# Tuning a nanobody against an ArsR/SmtB regulator

A phenylalanine, just past a histidine and a proline, lends its aromatic ring to a helix otherwise rich in isoleucine and leucine. It belongs to our target, a metalloregulator of the ArsR/SmtB transcription factor family from Clostridium.

Target sequence, possibly a single domain: MKALSDETRVRILNLLMQSELCVGEMEYLLNINQSNASRHLSTLKNASLITYEKNAQWIFYSINKDILEKHPFIRILIDSELTKLDLYIKDREMLQEYKSSGKSCSDLKECN

Starting nanobody (VHH): EVQLVESGGGLVQAGGSLRLSCVASGITISNSILAWYRQPPGNERDWVATITGSTTLYADSVKGRFTVSRDNAKNTLYLQMNSLEPEDTATYYCWDFWENIWGQGTLVTVSS

A model of the two together, with the target as the first chain:
């Protein structure tokens, strides 16, 4: 049994601990659709684990740094569970490749 | 309706032991991440311990003295506290990560 009840939510948290991302970027990096991503983001927002802010025409999500200070186990837990799975390495590599590409939220929308 | 109810607090002498219980309803604890927090008088809540399906985590101040466990059949979270010190005096809360639900707390007083 996984440490968290949903693998996708753990993967989202892992990515947001590394970089702020819009929903389109999370769809791309995790290969999930918008409704799936939006559902998990809503759950994470209700748990106060993530925040968002508008930057230009896009909404960017990021980890809630205040919650990490109040709940220091969260970083340890995510790191511990992800190191048991190859997912940590693969998701991080995909993020690094994406960041290296120079693409952004607008590029993902327009590339299709 | 999700509810968490703590019990087992009380007055204990330094060096003594207590076991706290947190009975959950409306969630299945085997599928969740559960934590113990404590709020010393006049202070903020501090993380104590977390249990997931595969991992237990402890704050440095309680390692080796406290043990978190659960009984899935009774849907109950436990905190075994040994070698209690006056600094452990606090109201102890259980917390569900995904629902962001707190119990009402149980007071532990450790006398010198």
């Amino acid at each position: 049994m996984k440490a968290l009840s949903d693998e996708t939510r753990v993967r989202i948290l892992n990515l947001l601990m590394q970089s702020e991302l819009c929903v389109g970027e999370m769809e791309y990096l995790l290969n999930i659709n918008q409704s799936n991503a939006s559902r998990h983001l809503s759950t994470l927002k209700n748990a106060s684990l993530i925040t968002y802010e508008k930057n230009a025409q896009w909404i960017f999500y990021s980890i809630n740094k205040d919650i990490l200070e109040k709940h220091p186990f969260i970083r340890i837990l995510i790191d511990s569970e992800l190191t048991k799975l190859d997912l940590y390495i693969k998701d991080r590599e995909m993020l690094q490749e994406y960041k290296s590409s120079g693409k952004s939220c607008s590029d993902l929308k327009e590339c299709n | 309706e999700v509810q968490l109810v703590e019990s087992g607090g009380g007055l204990v002498q330094a060096g003594g032991s207590l076991r706290l219980s947190c009975v959950a309803s409306g969630i299945t604890i085997s599928n969740s991440i559960l934590a113990w927090y404590r709020q010393p008088p006049g202070n903020e809540r501090d993380w104590v311990a977390t249990i997931t399906g595969s991992t237990t985590l402890y704050a440095d101040s309680v390692k080796g003295r406290f043990t978190v466990s659960r009984d899935n059949a009774k849907n109950t979270l436990y905190l075994q506290m040994n070698s209690l010190e006056p600094e452990d005096t606090a109201t102890y809360y259980c917390w569900d990560f995904w629902e962001n639900i707190w119990g009402q707390g149980t007071l532990v007083t450790v006398s010198s």

Every structure and every verdict on binding here comes from computation, with nothing measured. Numbering runs sequentially along each chain and follows no antibody scheme. All swaps are in the nanobody, and each variant is compared with the parent sequence, the best design up to that point.

## T52F

Thr52 lies in CDR2 and has no assignable partners, since the starting design cannot be placed reliably on the target. With phenylalanine here, predicted affinity increases, and the swap is kept. The ring rests against the target's Val10, plausibly giving the loop a hydrophobic foothold.

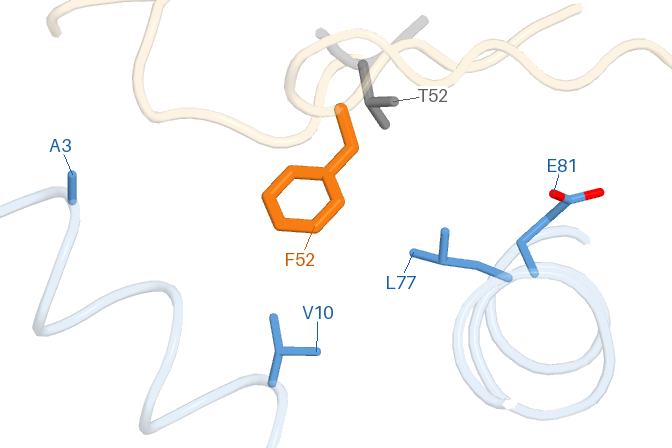
T52F near target Val10 and Leu77, with the old side chain gray, the new one orange and target residues blue. Each close-up shows one of several predicted models, with close polar atoms joined by dashes; only those that persist from model to model count as bonds in the text.

## G53S

The next CDR2 residue, Gly53, makes no consistent contact. Predicted binding is essentially unchanged by serine, so glycine stays. The new side chain only grazes the target's Glu81, apparently too lightly to matter.

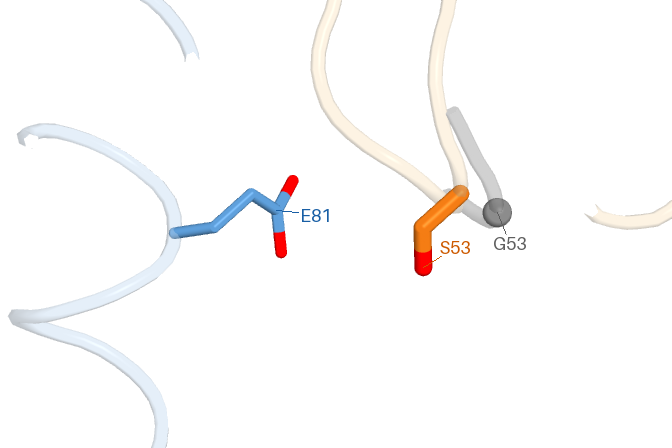
G53S beside target Glu81.

## F97L

In CDR3, Phe97 lies against the target's Leu13, Leu49 and Ile74. The modelled interface improves with leucine, which joins T52F in the parent sequence.

Leu97 keeps Leu49 and Ile74 while giving up Leu13. Elsewhere, nanobody Ile33 now meets target Phe73, and nanobody Trp47 meets target Ile76. A smaller hydrophobic side chain may let the surrounding surfaces settle closer together.

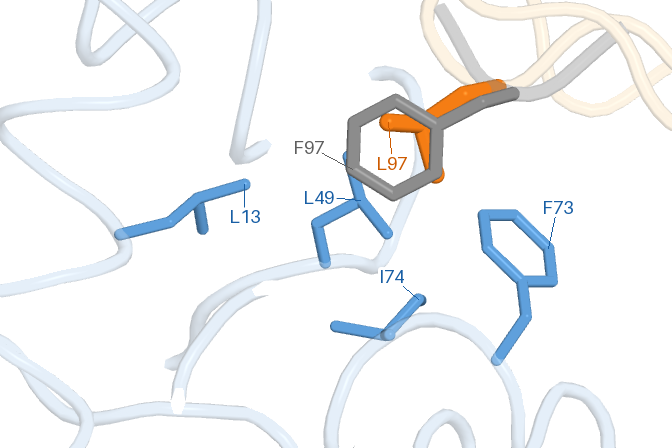
F97L among target Leu13, Leu49, Phe73 and Ile74.

## N31E/S32G/L57N/W98F

Asn31 and Ser32 in CDR1 only brush the target's Asp6. Leu57 in CDR2 covers target Ile76, Leu77 and Glu81, while Trp98 in CDR3 spans Asp6, Arg9, Val10, Leu13, Leu44 and Leu49. The variant scores below the parent sequence and is dropped.

Glu31 reaches the target's Lys2 but brings a negative charge close to Asp6, which Gly32 still skims. Asn57 hydrogen-bonds to Glu81 while abandoning Ile76 and Leu77, and Phe98 loses Asp6 and Leu13. Charge repulsion and lost hydrophobic contact are both plausible costs, though the swaps cannot be separated.

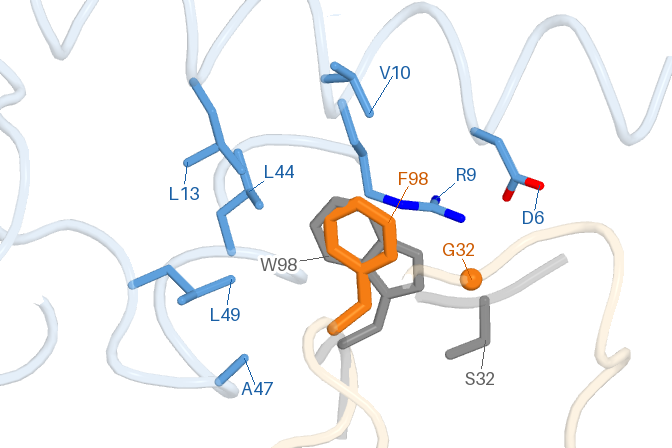
W98F and S32G with target Asp6, Arg9, Leu13 and Leu49.

## F52T/T55I

This pair reverts Phe52, which touches the target's Val10 and Leu77, and replaces CDR2 Thr55, which touches Glu81. Predicted binding is improved, and the parent sequence becomes the start plus T55I/F97L.

Thr52 retains Leu77 alone, and Ile55 contacts both Leu77 and Glu81. Isoleucine may take over the loop's hydrophobic role, although neither swap is tested alone here. The ring that helped earlier is evidently dispensable in this setting.

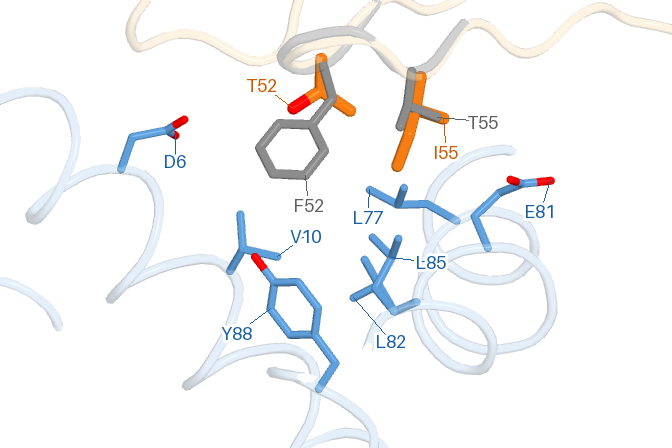
F52T/T55I near target Val10, Leu77 and Glu81.

## S32N

By now, CDR1 Ser32 has no persistent partner on the target. Asparagine scores about level with it and is not adopted. Asn32 finds no partner either, and the contact between nanobody Ala35 and target Phe73 disappears without evident cost.

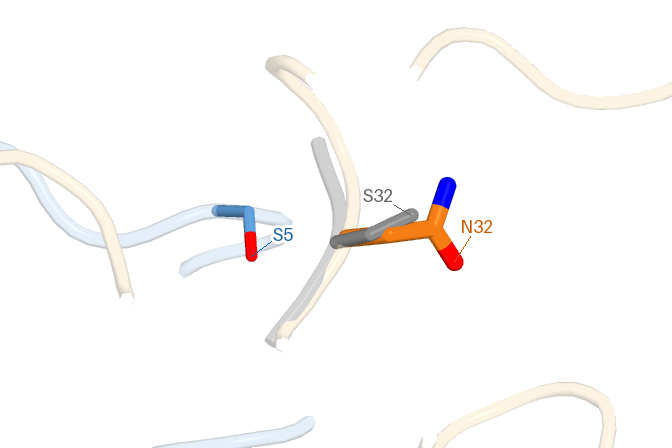
S32N near target Ser5.

## N31D/T50Q/L57N/L97I

Nanobody Asn31 grazes the target's Asp6, and Thr50 in CDR2 leans on Phe73. Leu57 covers Ile76, Leu77 and Glu81 on the target, and Leu97 meets Leu49 and Ile74. Predicted affinity decreases sharply, and the set is discarded.

No reliable pose remains to inspect. An acid near Asp6, a longer polar group against Phe73, lost hydrophobic surface at 57 and altered branching at 97 could each contribute.

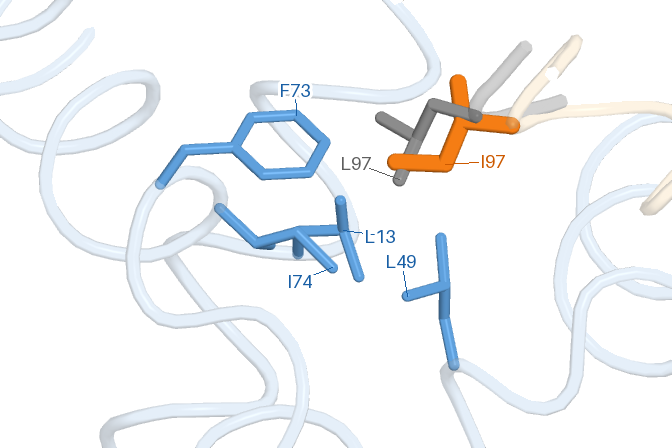
L97I with target Leu13, Leu49, Phe73 and Ile74.

## S32D/A35Y/L57V/N100Y

In CDR1, Ser32 is free of steady contacts and Ala35 touches the target's Phe73. Leu57 holds its usual patch, and CDR3 Asn100 sits against target Ala47, hydrogen-bonding to its backbone. The modelled interface deteriorates severely, so the parent sequence stands.

Again the complex cannot be placed with confidence. Tyrosine may be too large for the space alanine occupies beside Phe73, but that is a guess among several simultaneous changes.

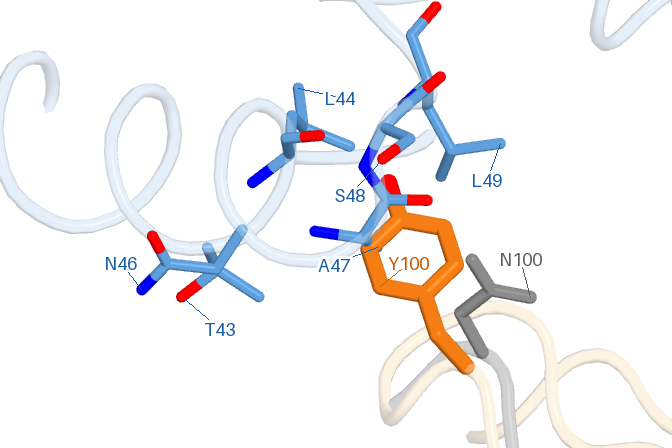
N100Y near target Ala47 and Leu49, with the variant laid onto the earlier design's pose.

## I33R/T50N/T52S/L97G

All of these nanobody residues touch hydrophobic parts of the target: Ile33 (CDR1) and Thr50 meet Phe73, Thr52 meets Leu77, and Leu97 meets Leu49 and Ile74. This variant scores far below the parent sequence and is set aside.

The nanobody adopts a different pose. Arg33 lies on the target's Met94, Asn50 and Ser52 hydrogen-bond to its Tyr28, and Gly97 has no stable contact. Removing so much nonpolar surface probably leaves little to hold the original site.

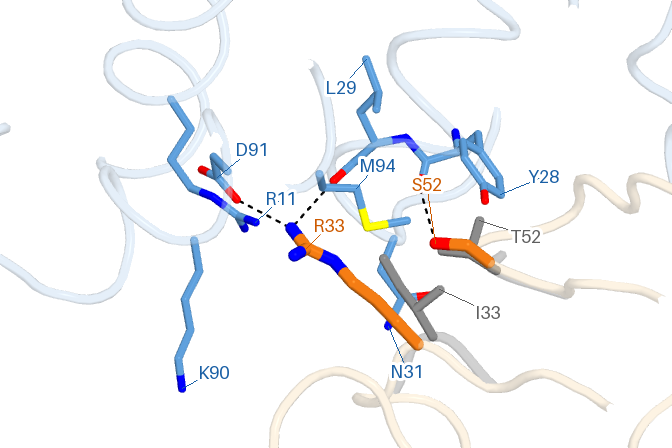
I33R and T52S near target Tyr28 and Met94, with the old binder laid onto the new pose.

## L57P/W98V

Leu57 and Trp98 occupy separate parts of the interface, the first on the target's Ile76, Leu77 and Glu81, the second reaching from Asp6 and Arg9 across to Leu44 and Leu49. Predicted binding is reduced, and neither swap is kept.

Pro57 retains only Glu81, and Val98 merely skims Arg9, Thr43 and Ala47. The pose shifts: nanobody Thr52 and the Gly53 backbone gain hydrogen bonds to target Asp6, and Ile55 reaches Leu85, but Ile33 and Ala35 leave Phe73 and Tyr37 leaves His71. The gains seem insufficient to repay the lost packing.

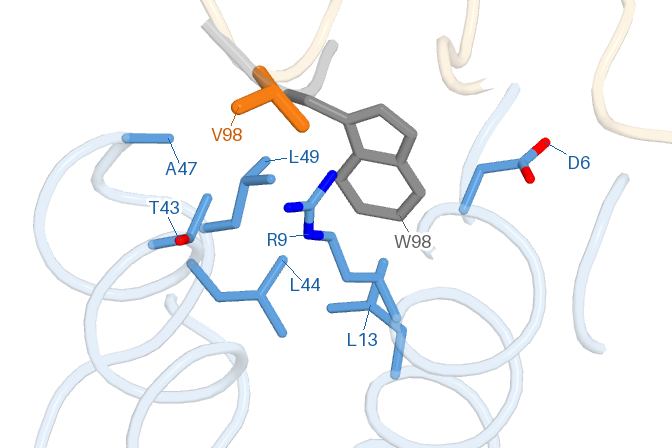
L57P/W98V, showing W98V with target Arg9, Thr43, Ala47 and Leu49.

## N31M

Asn31 sits at the rim, in glancing contact with the target's Asp6. With methionine, predicted affinity hardly moves, and the parent sequence is retained. Met31 brushes target Ser5 and Asp6, a polar edge that presumably offers little to a hydrophobic chain.

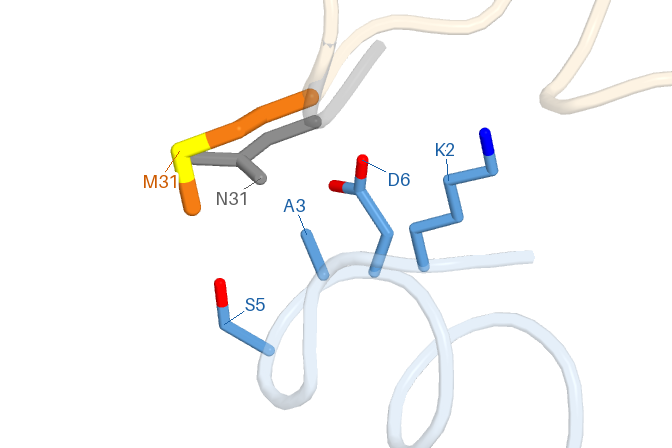
N31M beside target Ser5 and Asp6.

## G53S/S54D/W95Y/W98F

Gly53 and Ser54 in CDR2 lack steady contacts. In CDR3, Trp95 lies on the target's His71 and Phe73, and Trp98 fills its broad patch between Asp6 and Leu49. The modelled interface improves, and the whole set enters the parent sequence.

Ser53 hydrogen-bonds to target Asp6 through both backbone and side chain, while Asp54 just reaches Tyr88. Tyr95 hydrogen-bonds to His71, and Phe98 keeps Asp6, Arg9, Leu44 and Leu49. Elsewhere in the nanobody, the Asn31 backbone bonds to target Arg9, Tyr37 gains Phe73 and Ile55 gains Leu85, although Asn100 loses its bond to Ala47.

Adding hydrogen bonds while preserving most of the hydrophobic packing may explain the gain. No single swap can claim it: G53S was neutral alone in an earlier background, and W98F appeared in a variant that lost ground.

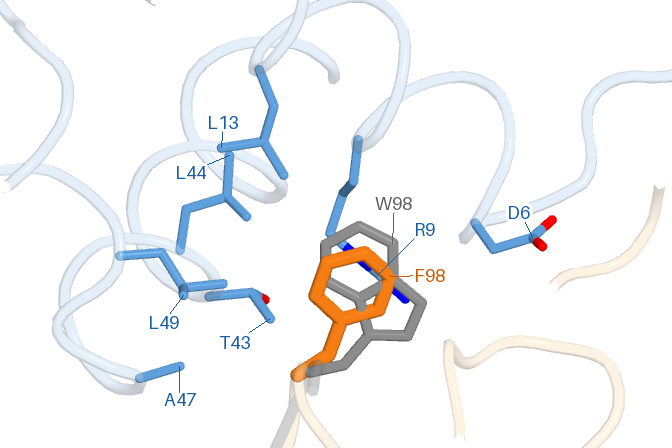
W98F with target Asp6, Arg9, Leu44 and Leu49.

## I33L/I55K/L97F/F98W

Nanobody Ile33 touches the target's Phe73, and Ile55 covers Leu77, Glu81 and Leu85. Leu97 now nestles among Leu49, His71, Phe73 and Ile74, with Phe98 next door on Asp6, Arg9, Leu44 and Leu49. Predicted affinity decreases steeply, and the variant is rejected.

In a shifted pose, Leu33 adds target Leu77 and Phe97 adds Ile67, while Lys55 keeps Leu77 and bonds to Ser80. Trp98, however, leaves its patch for Ala3 and Ala47. The nanobody also loses Asn31's bond to Arg9, Trp47's contact with Ile76 and Leu57's with Glu81. Larger neighboring rings in CDR3 may force the shift, though the lysine could also be responsible.

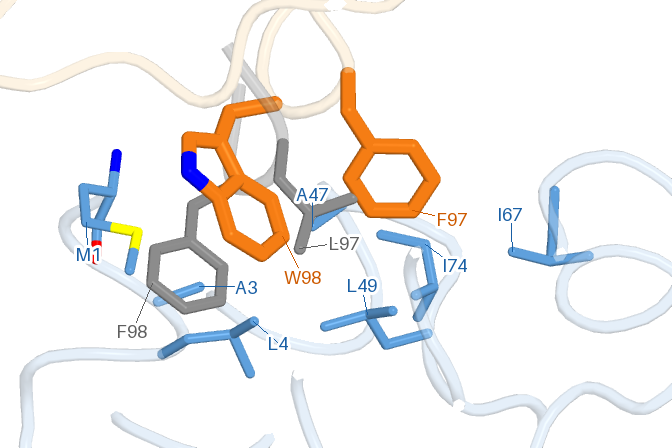
F98W and L97F near target Ala3, Ala47, Leu49 and Ile67.

## L97T

Here only Leu97 changes, in its niche formed by the target's Leu49, His71, Phe73 and Ile74. Predicted binding is greatly reduced, so leucine stays.

No credible pose survives. Threonine is shorter, polar and branched near the backbone, so it probably underfills this largely nonpolar niche. Together with F97L, this suggests that both size and hydrophobicity matter here.

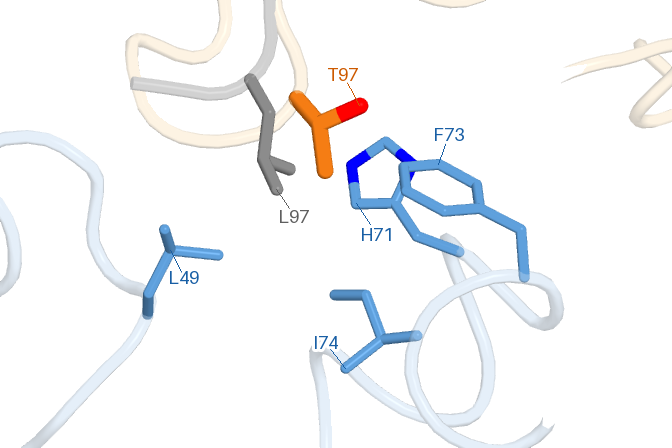
L97T among target Leu49, His71, Phe73 and Ile74, with the variant laid onto the earlier design's pose.

## S30T/S53Q/D54Y/L57G

CDR1 Ser30 grazes the target's Asp6, to which Ser53 hydrogen-bonds. Asp54 lightly touches target Tyr88, and Leu57 covers Ile76, Leu77 and Glu81. The result scores far below the parent sequence and is not carried forward.

Tyr54 packs widely, against target Val10, Leu77, Leu82, Leu85 and Tyr88, and hydrogen-bonds to the last. Yet Thr30, Gln53 and Gly57 make no lasting contacts, and nanobody Thr52, Ile55 and Trp102 lose Leu77, Leu85 and His71 respectively. One well-packed ring apparently cannot offset losses spread across the interface.

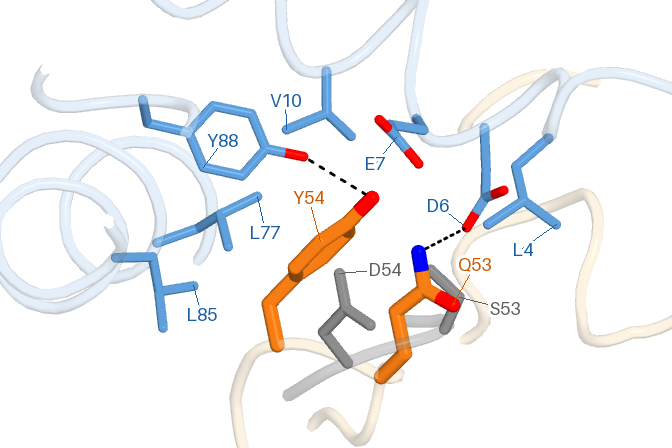
D54Y and S53Q with target Asp6, Val10, Leu85 and Tyr88.

## S53I/Y95H/L97F/F98V

Nanobody Ser53 and Tyr95 hydrogen-bond to the target's Asp6 and His71 respectively, while Leu97 and Phe98 flank its Leu49. The modelled interface deteriorates drastically, leaving the parent sequence in place.

Without a trustworthy pose, contacts cannot explain the loss. Isoleucine lacks serine's hydroxyl and valine is much smaller than phenylalanine, but the other swaps may matter just as much.

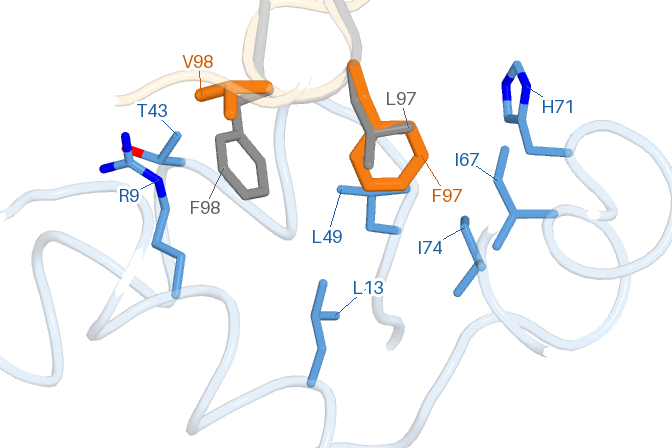
L97F and F98V near target Arg9, Leu49 and Ile74, with the variant laid onto the earlier design's pose.

## What this target wants from a binder

The best design carries G53S/S54D/T55I/W95Y/F97L/W98F. It has a confidently modelled interface and scores far above the start.

Its sequence: EVQLVESGGGLVQAGGSLRLSCVASGITISNSILAWYRQPPGNERDWVATITSDITLYADSVKGRFTVSRDNAKNTLYLQMNSLEPEDTATYYCYDLFENIWGQGTLVTVSS

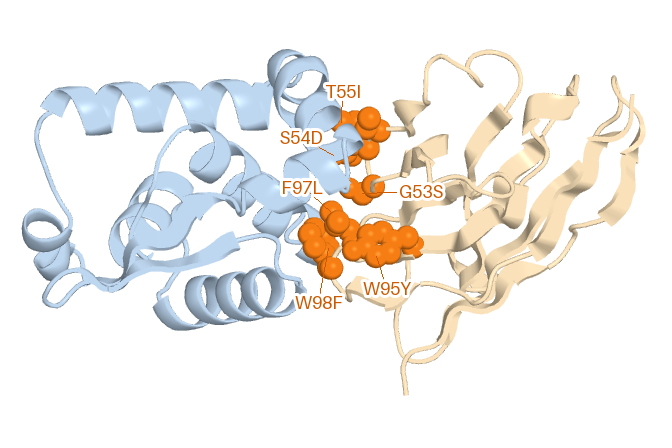
The final complex, with the target pale blue, the nanobody pale orange and side chains that differ from the start as orange spheres.

The predictions favor a hydrophobic surface wrapped around the target's Phe73, supplied by nanobody Ile33, Ala35, Tyr37, Trp47, Thr50 and Leu97. Position 97 has the clearest evidence: leucine scores above phenylalanine and far above threonine. Beside it, the better models have an aromatic residue at 98 covering target Arg9, Leu44 and Leu49. In CDR2, they have aliphatic side chains at 55 and 57, lying along target Ile76, Leu77, Glu81 and Leu85.

Around this core, the favored model places hydrogen bonds from nanobody Ser53 to target Asp6, from the Asn31 backbone to Arg9, and from Tyr37 and Tyr95 to His71. Nanobody positions 31 and 32 tolerate the neutral single swaps tried.

The predictions argue against a small or polar residue at 97. More tentatively, since these changes came in groups, they disfavor replacing Leu57, shrinking 98 to valine, putting an acid at 31 near the target's Asp6, and introducing bulky or charged side chains against its Phe73.